Editing a minibinder against a Sporosarcina DUF2922 protein

The target is a DUF2922 domain-containing protein from Sporosarcina.

Target sequence: MSEFQITLHFNDNESFIMNLPASSLEDASVKVTQMIQDKHIHQDIKKDSYIKGYNLGMVQRFHVSNR

Starting binder: SEEEAALARLELYLIIDFYNYATRNGGDEEQIRLAREFLVRGDPASPEEAVRRIQRIYGFKSEKEALDFLKAQARLNGRAMAPALRILERLQ

Computed backbone of the complex, before any changes:
Amino acid sequence: MSEFQITLHFNDNESFIMNLPASSLEDASVKVTQMIQDKHIHQDIKKDSYIKGYNLGMVQRFHVSNR
Amino acid sequence: SEEEAALARLELYLIIDFYNYATRNGGDEEQIRLAREFLVRGDPASPEEAVRRIQRIYGFKSEKEALDFLKAQARLNGRAMAPALRILERLQ
Repeated sequence: MSEFQITLHFNDNESFIMNLPASSLEDASVKVTQMIQDKHIHQDIKKDSYIKGYNLGMVQRFHVSNR
Repeated sequence: SEEEAALARLELYLIIDFYNYATRNGGDEEQIRLAREFLVRGDPASPEEAVRRIQRIYGFKSEKEALDFLKAQARLNGRAMAPALRILERLQ
């Protein structure tokens, strides 16, 4: 079972790295592209402290690699 | 259908969100295992299955709570998830 590393780059020099189990490099790339096209807001939810969100519609470029 | 496809995408994104949060913060191992399994298995067979997957992965006590969560998430994504919201509203 393969897991891929996704590096997302935003306008403000910020980057965000996520991991994505997927069947192939191509499958992972399609899923990331869909999230960007749908402008999905990725939420890093913590119960008692804060919620951090990333607007994936603001991604300028991304890199998908094998782990 | 367009509505089922949109719901499948919404469900996919929310499972990805959970997986990354839980693996970074020492989340429940069974929920992480389920998230990994569903991410590789593919789209849910029905809208009802999509709701049940979210219930199990996020640990909601009821399907209604999972459904309400999905509706809220669909509203956050706005236009892209309007078709998903329509089918979710019919499940009540």

Every structure and binding outcome here is a computer prediction, not a measurement.

The first variant changes R to H at position 9 and Y to E at position 19, both in the binder's first helix. The predicted call: binding is sharply down. R9 forms a salt bridge with the target's D38, which histidine hardly reaches. Y19 hydrogen bonds to the target's E3 and rests against its P21, whereas glutamate puts a like charge beside E3. Either edit could be costly.

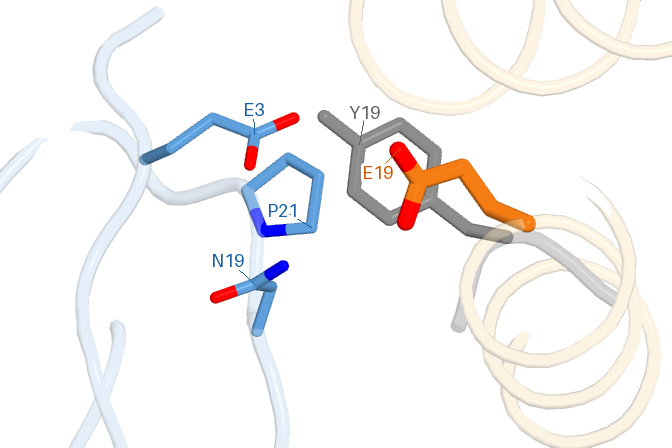
Y to E at position 19 near target E3, N19 and P21, with the old side chain gray, the new one orange and target residues blue. Each close-up shows one of several predicted models, with close polar atoms joined by dashes; the text follows the consensus of the predictions, so the two can differ.

Changing L to M at position 39, in the second helix, and A to P at position 80, in a loop, should leave binding about the same. Methionine still meets the target's P21, although a backbone hydrogen bond to its K31 disappears. Proline, like alanine, sits against target D38. The starting design remains the incumbent.

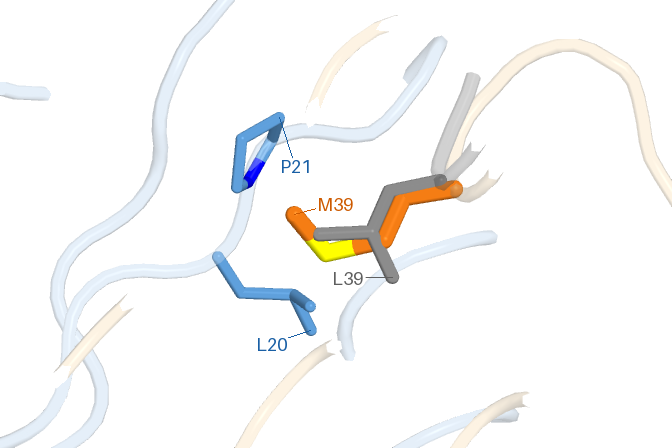
L to M at position 39, with target L20 and P21.

Next come N to M at position 20, in the first helix, and Q to R at position 73, in the fourth. The predicted classification is affinity-neutral. Methionine trades a hydrogen bond to the backbone of target N19 for broader contact across the target's F16, M18 and H42. Arginine bonds to the backbone of target I41, but the second helix loses contacts. Neither edit is kept.

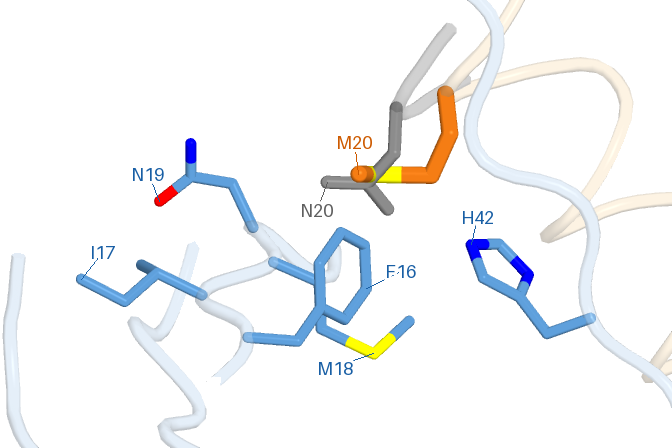
N to M at position 20, with target F16, M18, N19 and H42.

With N to H at position 20 and V to I at position 40, the modelled complex suggests a stronger binder. Histidine covers the same target residues as methionine did and also hydrogen bonds to target D44, so a polar ring may suit this partly greasy, partly charged patch. In the second helix, isoleucine keeps the target's P21 and exchanges its M1 for A22. The pair makes the new incumbent.

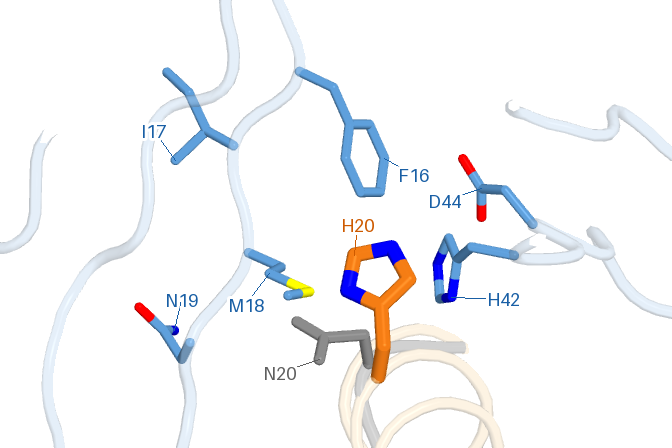
N to H at position 20, with target F16, M18, H42 and D44.

A binder with D to A at position 17 and I to V at position 40 should bind far less avidly than the incumbent. The model cannot place it reliably. D17, in the first helix, hydrogen bonds to the target's H40 and H42, which alanine cannot do. Since the starting design docks with valine at 40, the missing aspartate is the likelier cause.

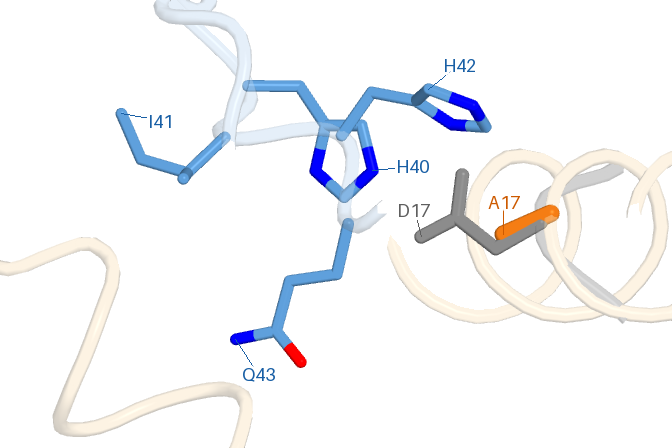
D to A at position 17, laid onto the earlier design's pose, with target H40 through Q43.

For L to F at position 12 and Y to L at position 13, the prediction is that binding falls steeply. Again, no trustworthy pose emerges. In the incumbent's first helix, L12 leans on target K31, while Y13 lies against the target's Q34, M35, D38 and H40, hydrogen bonding to D38 and the Q34 backbone. Leucine lacks both the ring and its hydroxyl, though phenylalanine's bulk could also matter.

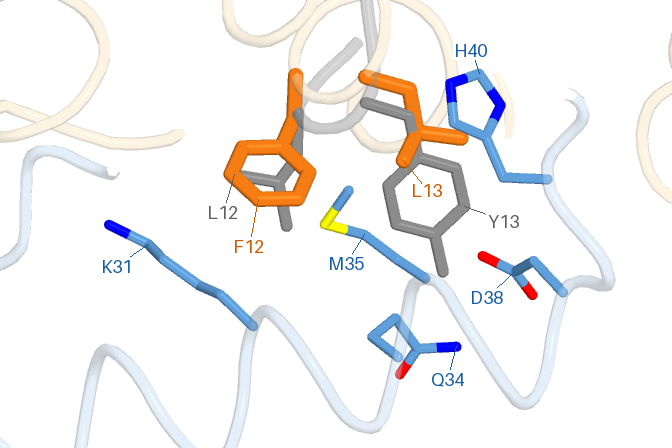
Y to L at position 13 and L to F at position 12, with target K31, Q34, M35, D38 and H40.

Introducing R to Y at position 9 and Y to H at position 13 should make binding much weaker. The binder's placement is too uncertain to read new contacts. Both original residues engage target D38, so losing arginine's charge and tyrosine's reach together plausibly undoes that attachment.

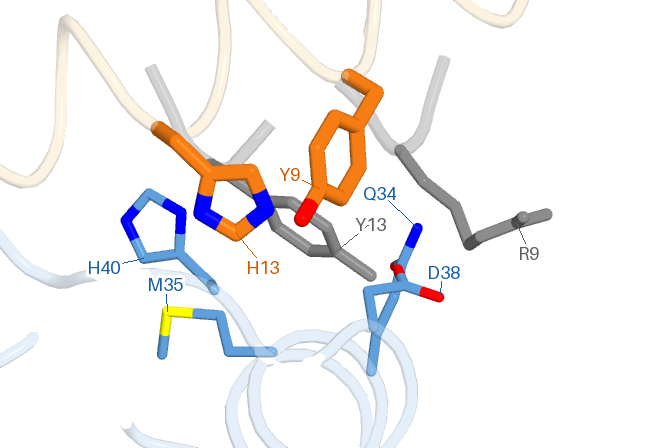
Y to H at position 13 and R to Y at position 9, with target Q34, M35, D38 and H40.

The variant with R to Q at position 24 and N to Q at position 77 is classed by the model as affinity-enhancing. At 24, in the first helix, a salt bridge to target D44 goes with no lasting replacement. At 77, in the fourth helix, the longer amide keeps its hydrogen bond to target H40 and adds one to the D38 backbone. That reach may explain the gain, though it is not tested alone. Both edits join the incumbent.

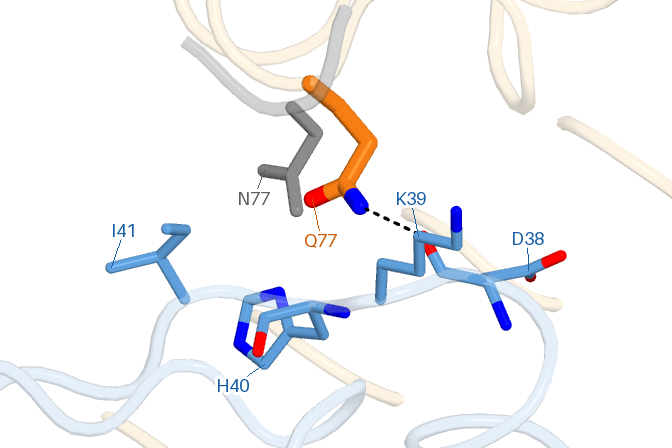
N to Q at position 77, with target D38 through I41.

Modelled with Y to L at position 19 and M to L at loop position 81, the binder looks far weaker. L19 retains contact with target P21 but has no hydroxyl for target E3. L81 sits closer against target D38 than methionine does, evidently without compensating.

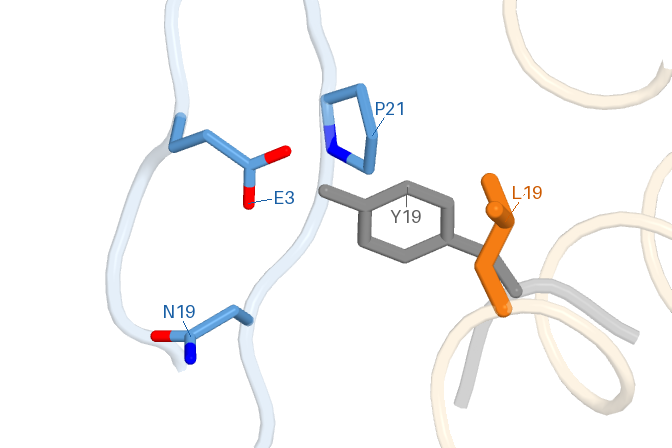
Y to L at position 19, with target E3, N19 and P21.

With Y to E at position 13 and M to I at position 81, the binder is expected to hold less tightly than the incumbent. Glutamate still touches the target's M35, D38 and H40, but loses tyrosine's hydrogen bonds and brings negative charge near D38. Isoleucine also meets D38. Repulsion is a plausible contributor.

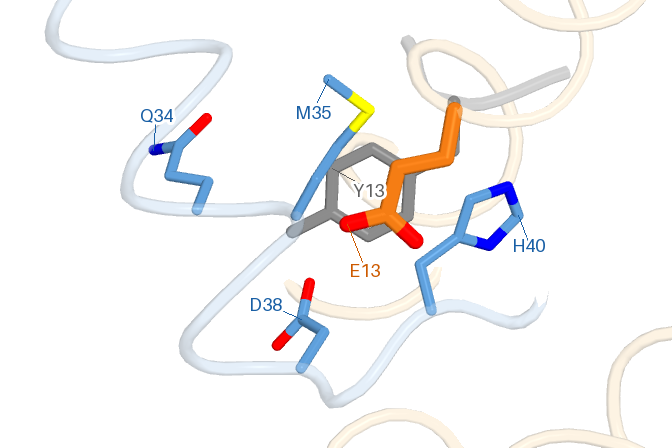
Y to E at position 13, with target Q34, M35, D38 and H40.

Here is the computed call for Q to Y at position 77 and M to Y at position 81: binding is down. Y77 lies against the target's H40 and I41 and bonds to the I41 backbone, giving up glutamine's bonds to H40 and the D38 backbone. Y81 takes over bonding to H40, while the binder's A80 leaves D38. The rings may fit this loop less well than the slimmer originals.

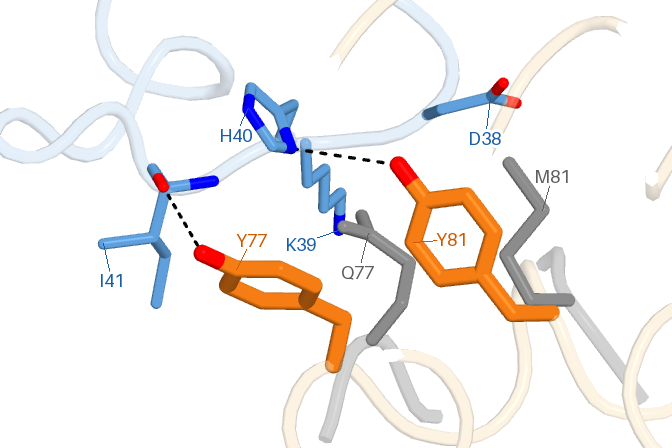
Q to Y at position 77 and M to Y at position 81, with target D38 through I41.

Making the edits R to Y at position 9 and Y to R at position 19 should weaken binding greatly. R19 looks well matched, with a salt bridge to target E3, a bond to the target's N19 backbone and contact with its P21. Y9, however, touches target Q34 without bridging to D38. The new salt bridge may not repay the old one, or position 19 may need its ring.

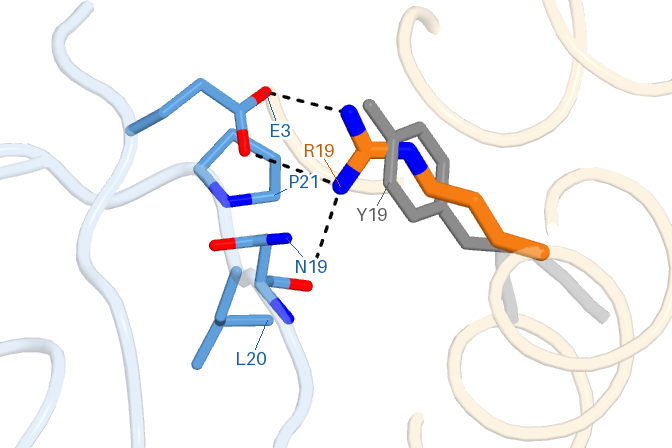
Y to R at position 19, with target E3, N19, L20 and P21.

Y to N at position 13 with Y to P at position 21 earns a prediction of strongly reduced affinity. The short asparagine keeps only target H40 from tyrosine's broad footprint. Proline largely withdraws from target I45, and may also distort the binder's first helix.

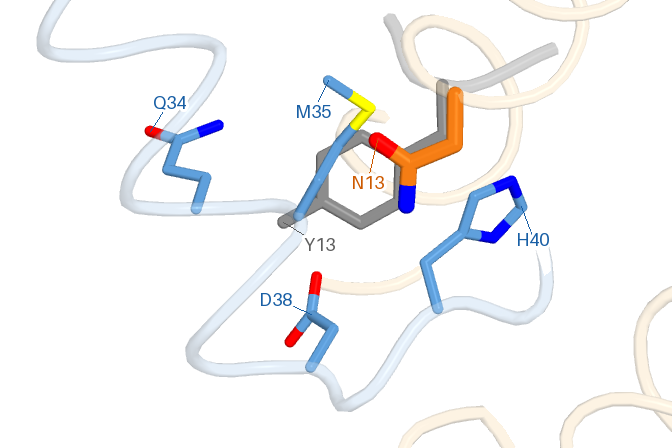
Y to N at position 13, with target Q34, M35, D38 and H40.

The variant carrying L to I at position 12 and Y to L at position 21 appears, in the model, to bind more strongly. Each keeps its target partner, K31 for position 12 and I45 for position 21. Nearby, the binder's I16 gains contact with target K31, and its H20 settles against target D44. The helix may seat more snugly, although the edited residues' own contacts do not explain the gain. This becomes the incumbent.

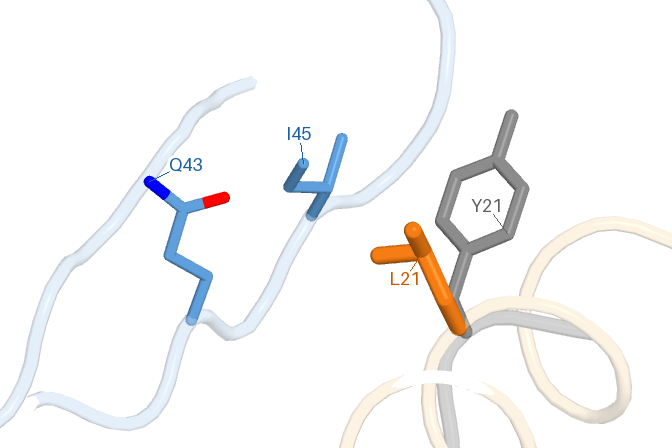
Y to L at position 21, with target Q43 and I45.

A binder with L to R at position 21 and I to T at position 40 should bind about as avidly as the incumbent. Arginine still lies against target I45, presumably using its hydrocarbon stem. Threonine, branched like isoleucine but smaller, keeps the target's P21 and A22 while releasing S2 and S23. Neither edit is carried forward.

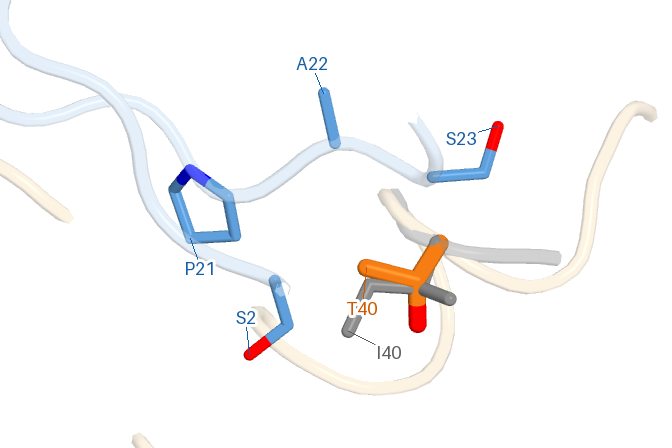
I to T at position 40, with target S2, P21, A22 and S23.

For I to L at position 16 and Q to Y at position 24, predicted binding drops a long way. Leucine keeps the target's hydrophobic M18, L20 and M35 but loses K31. Y24 gains a hydrogen bond to target K46, yet the binder's H20 loses its bond to target D44. Either the altered branching or the added ring could be shifting the first helix.

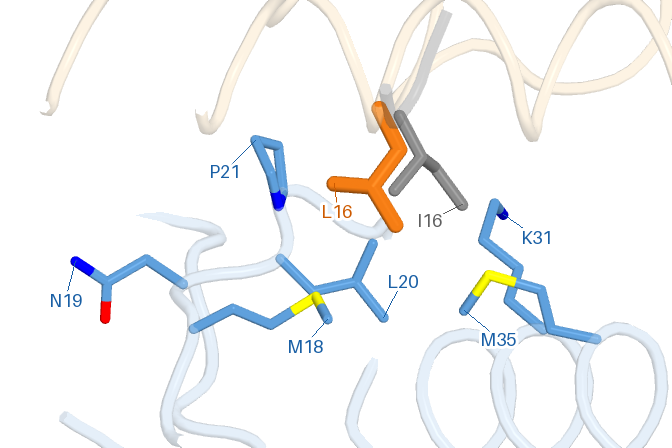
I to L at position 16, with target M18, L20, K31 and M35.

Putting in Y to I at position 19 and I to L at position 40 should make binding far weaker. I19 holds only target P21, dropping E3 and N19. L40 moves toward the target's M1, keeping A22 but leaving S2, P21 and S23. The lost tyrosine echoes earlier variants, though both edits may contribute.

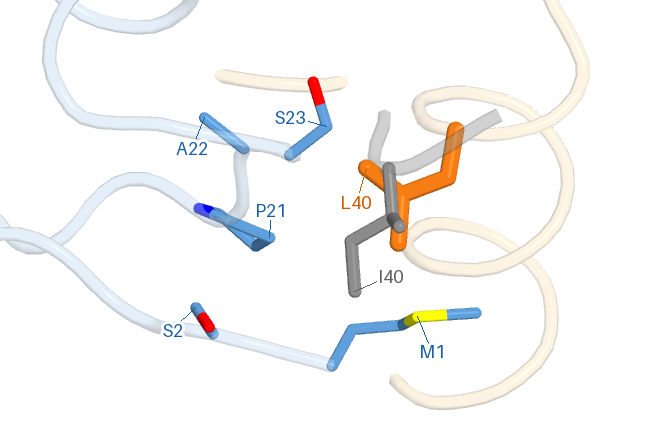
I to L at position 40, with target M1, S2, P21, A22 and S23.

H to F at position 20 with A to P at position 80 is classified computationally as affinity-reducing. Phenylalanine covers the target's F16, M18 and H42 but cannot hydrogen bond to its D44. Proline again touches target D38, and since it appeared earlier in a neutral variant, the loss of histidine is the likelier explanation.

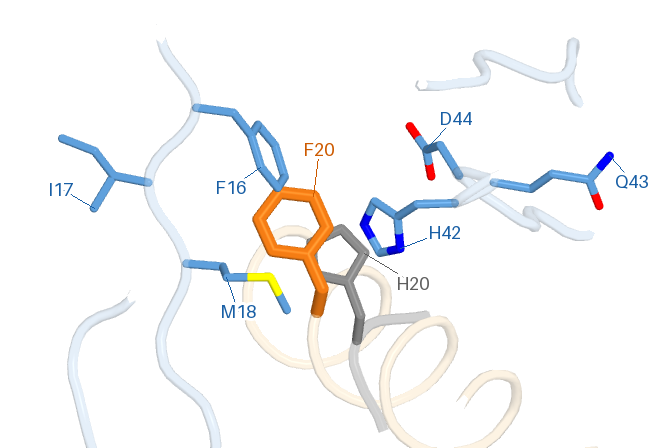
H to F at position 20, with target F16, M18, H42 and D44.

The best design overall is the incumbent carrying I12, H20, L21, Q24, I40 and Q77. It has a confidently modelled interface and is predicted to bind far better than the start.

Final binder: SEEEAALARLEIYLIIDFYHLATQNGGDEEQIRLAREFLIRGDPASPEEAVRRIQRIYGFKSEKEALDFLKAQARLQGRAMAPALRILERLQ

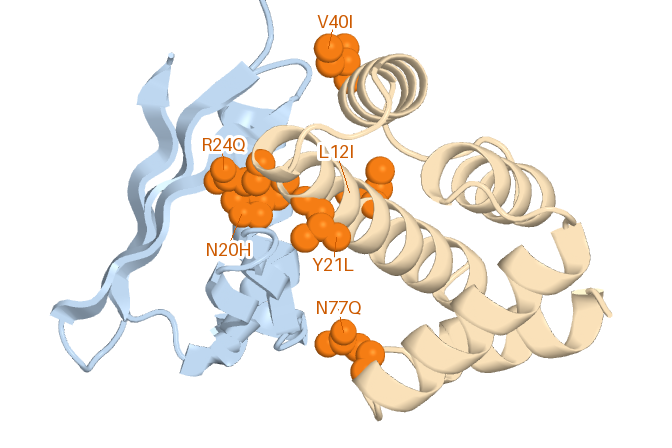
The final complex, with the target pale blue, the binder pale orange and side chains that differ from the start as orange spheres.

The predictions favor a binder whose first helix carries the interface, though paired edits make each preference an inference. They favor arginine at 9 and tyrosine at 13 against the target's D38, isoleucine at 16 on its hydrophobic patch, aspartate at 17 for its H40 and H42, and tyrosine at 19 spanning its E3 and P21. Every variant replacing one of these fares worse. Position 20 appears to want a ring that can hydrogen bond to target D44, and position 77 a long amide reaching the target's backbone near H40.

Isoleucine suits binder positions 12 and 40 and leucine suits 21, with some latitude at 21, 39, 40 and 80. The models argue against acids beside the target's E3 or D38, proline within the first helix, and giving up an established hydrogen bond at 13, 19 or 20 for purely hydrophobic contact.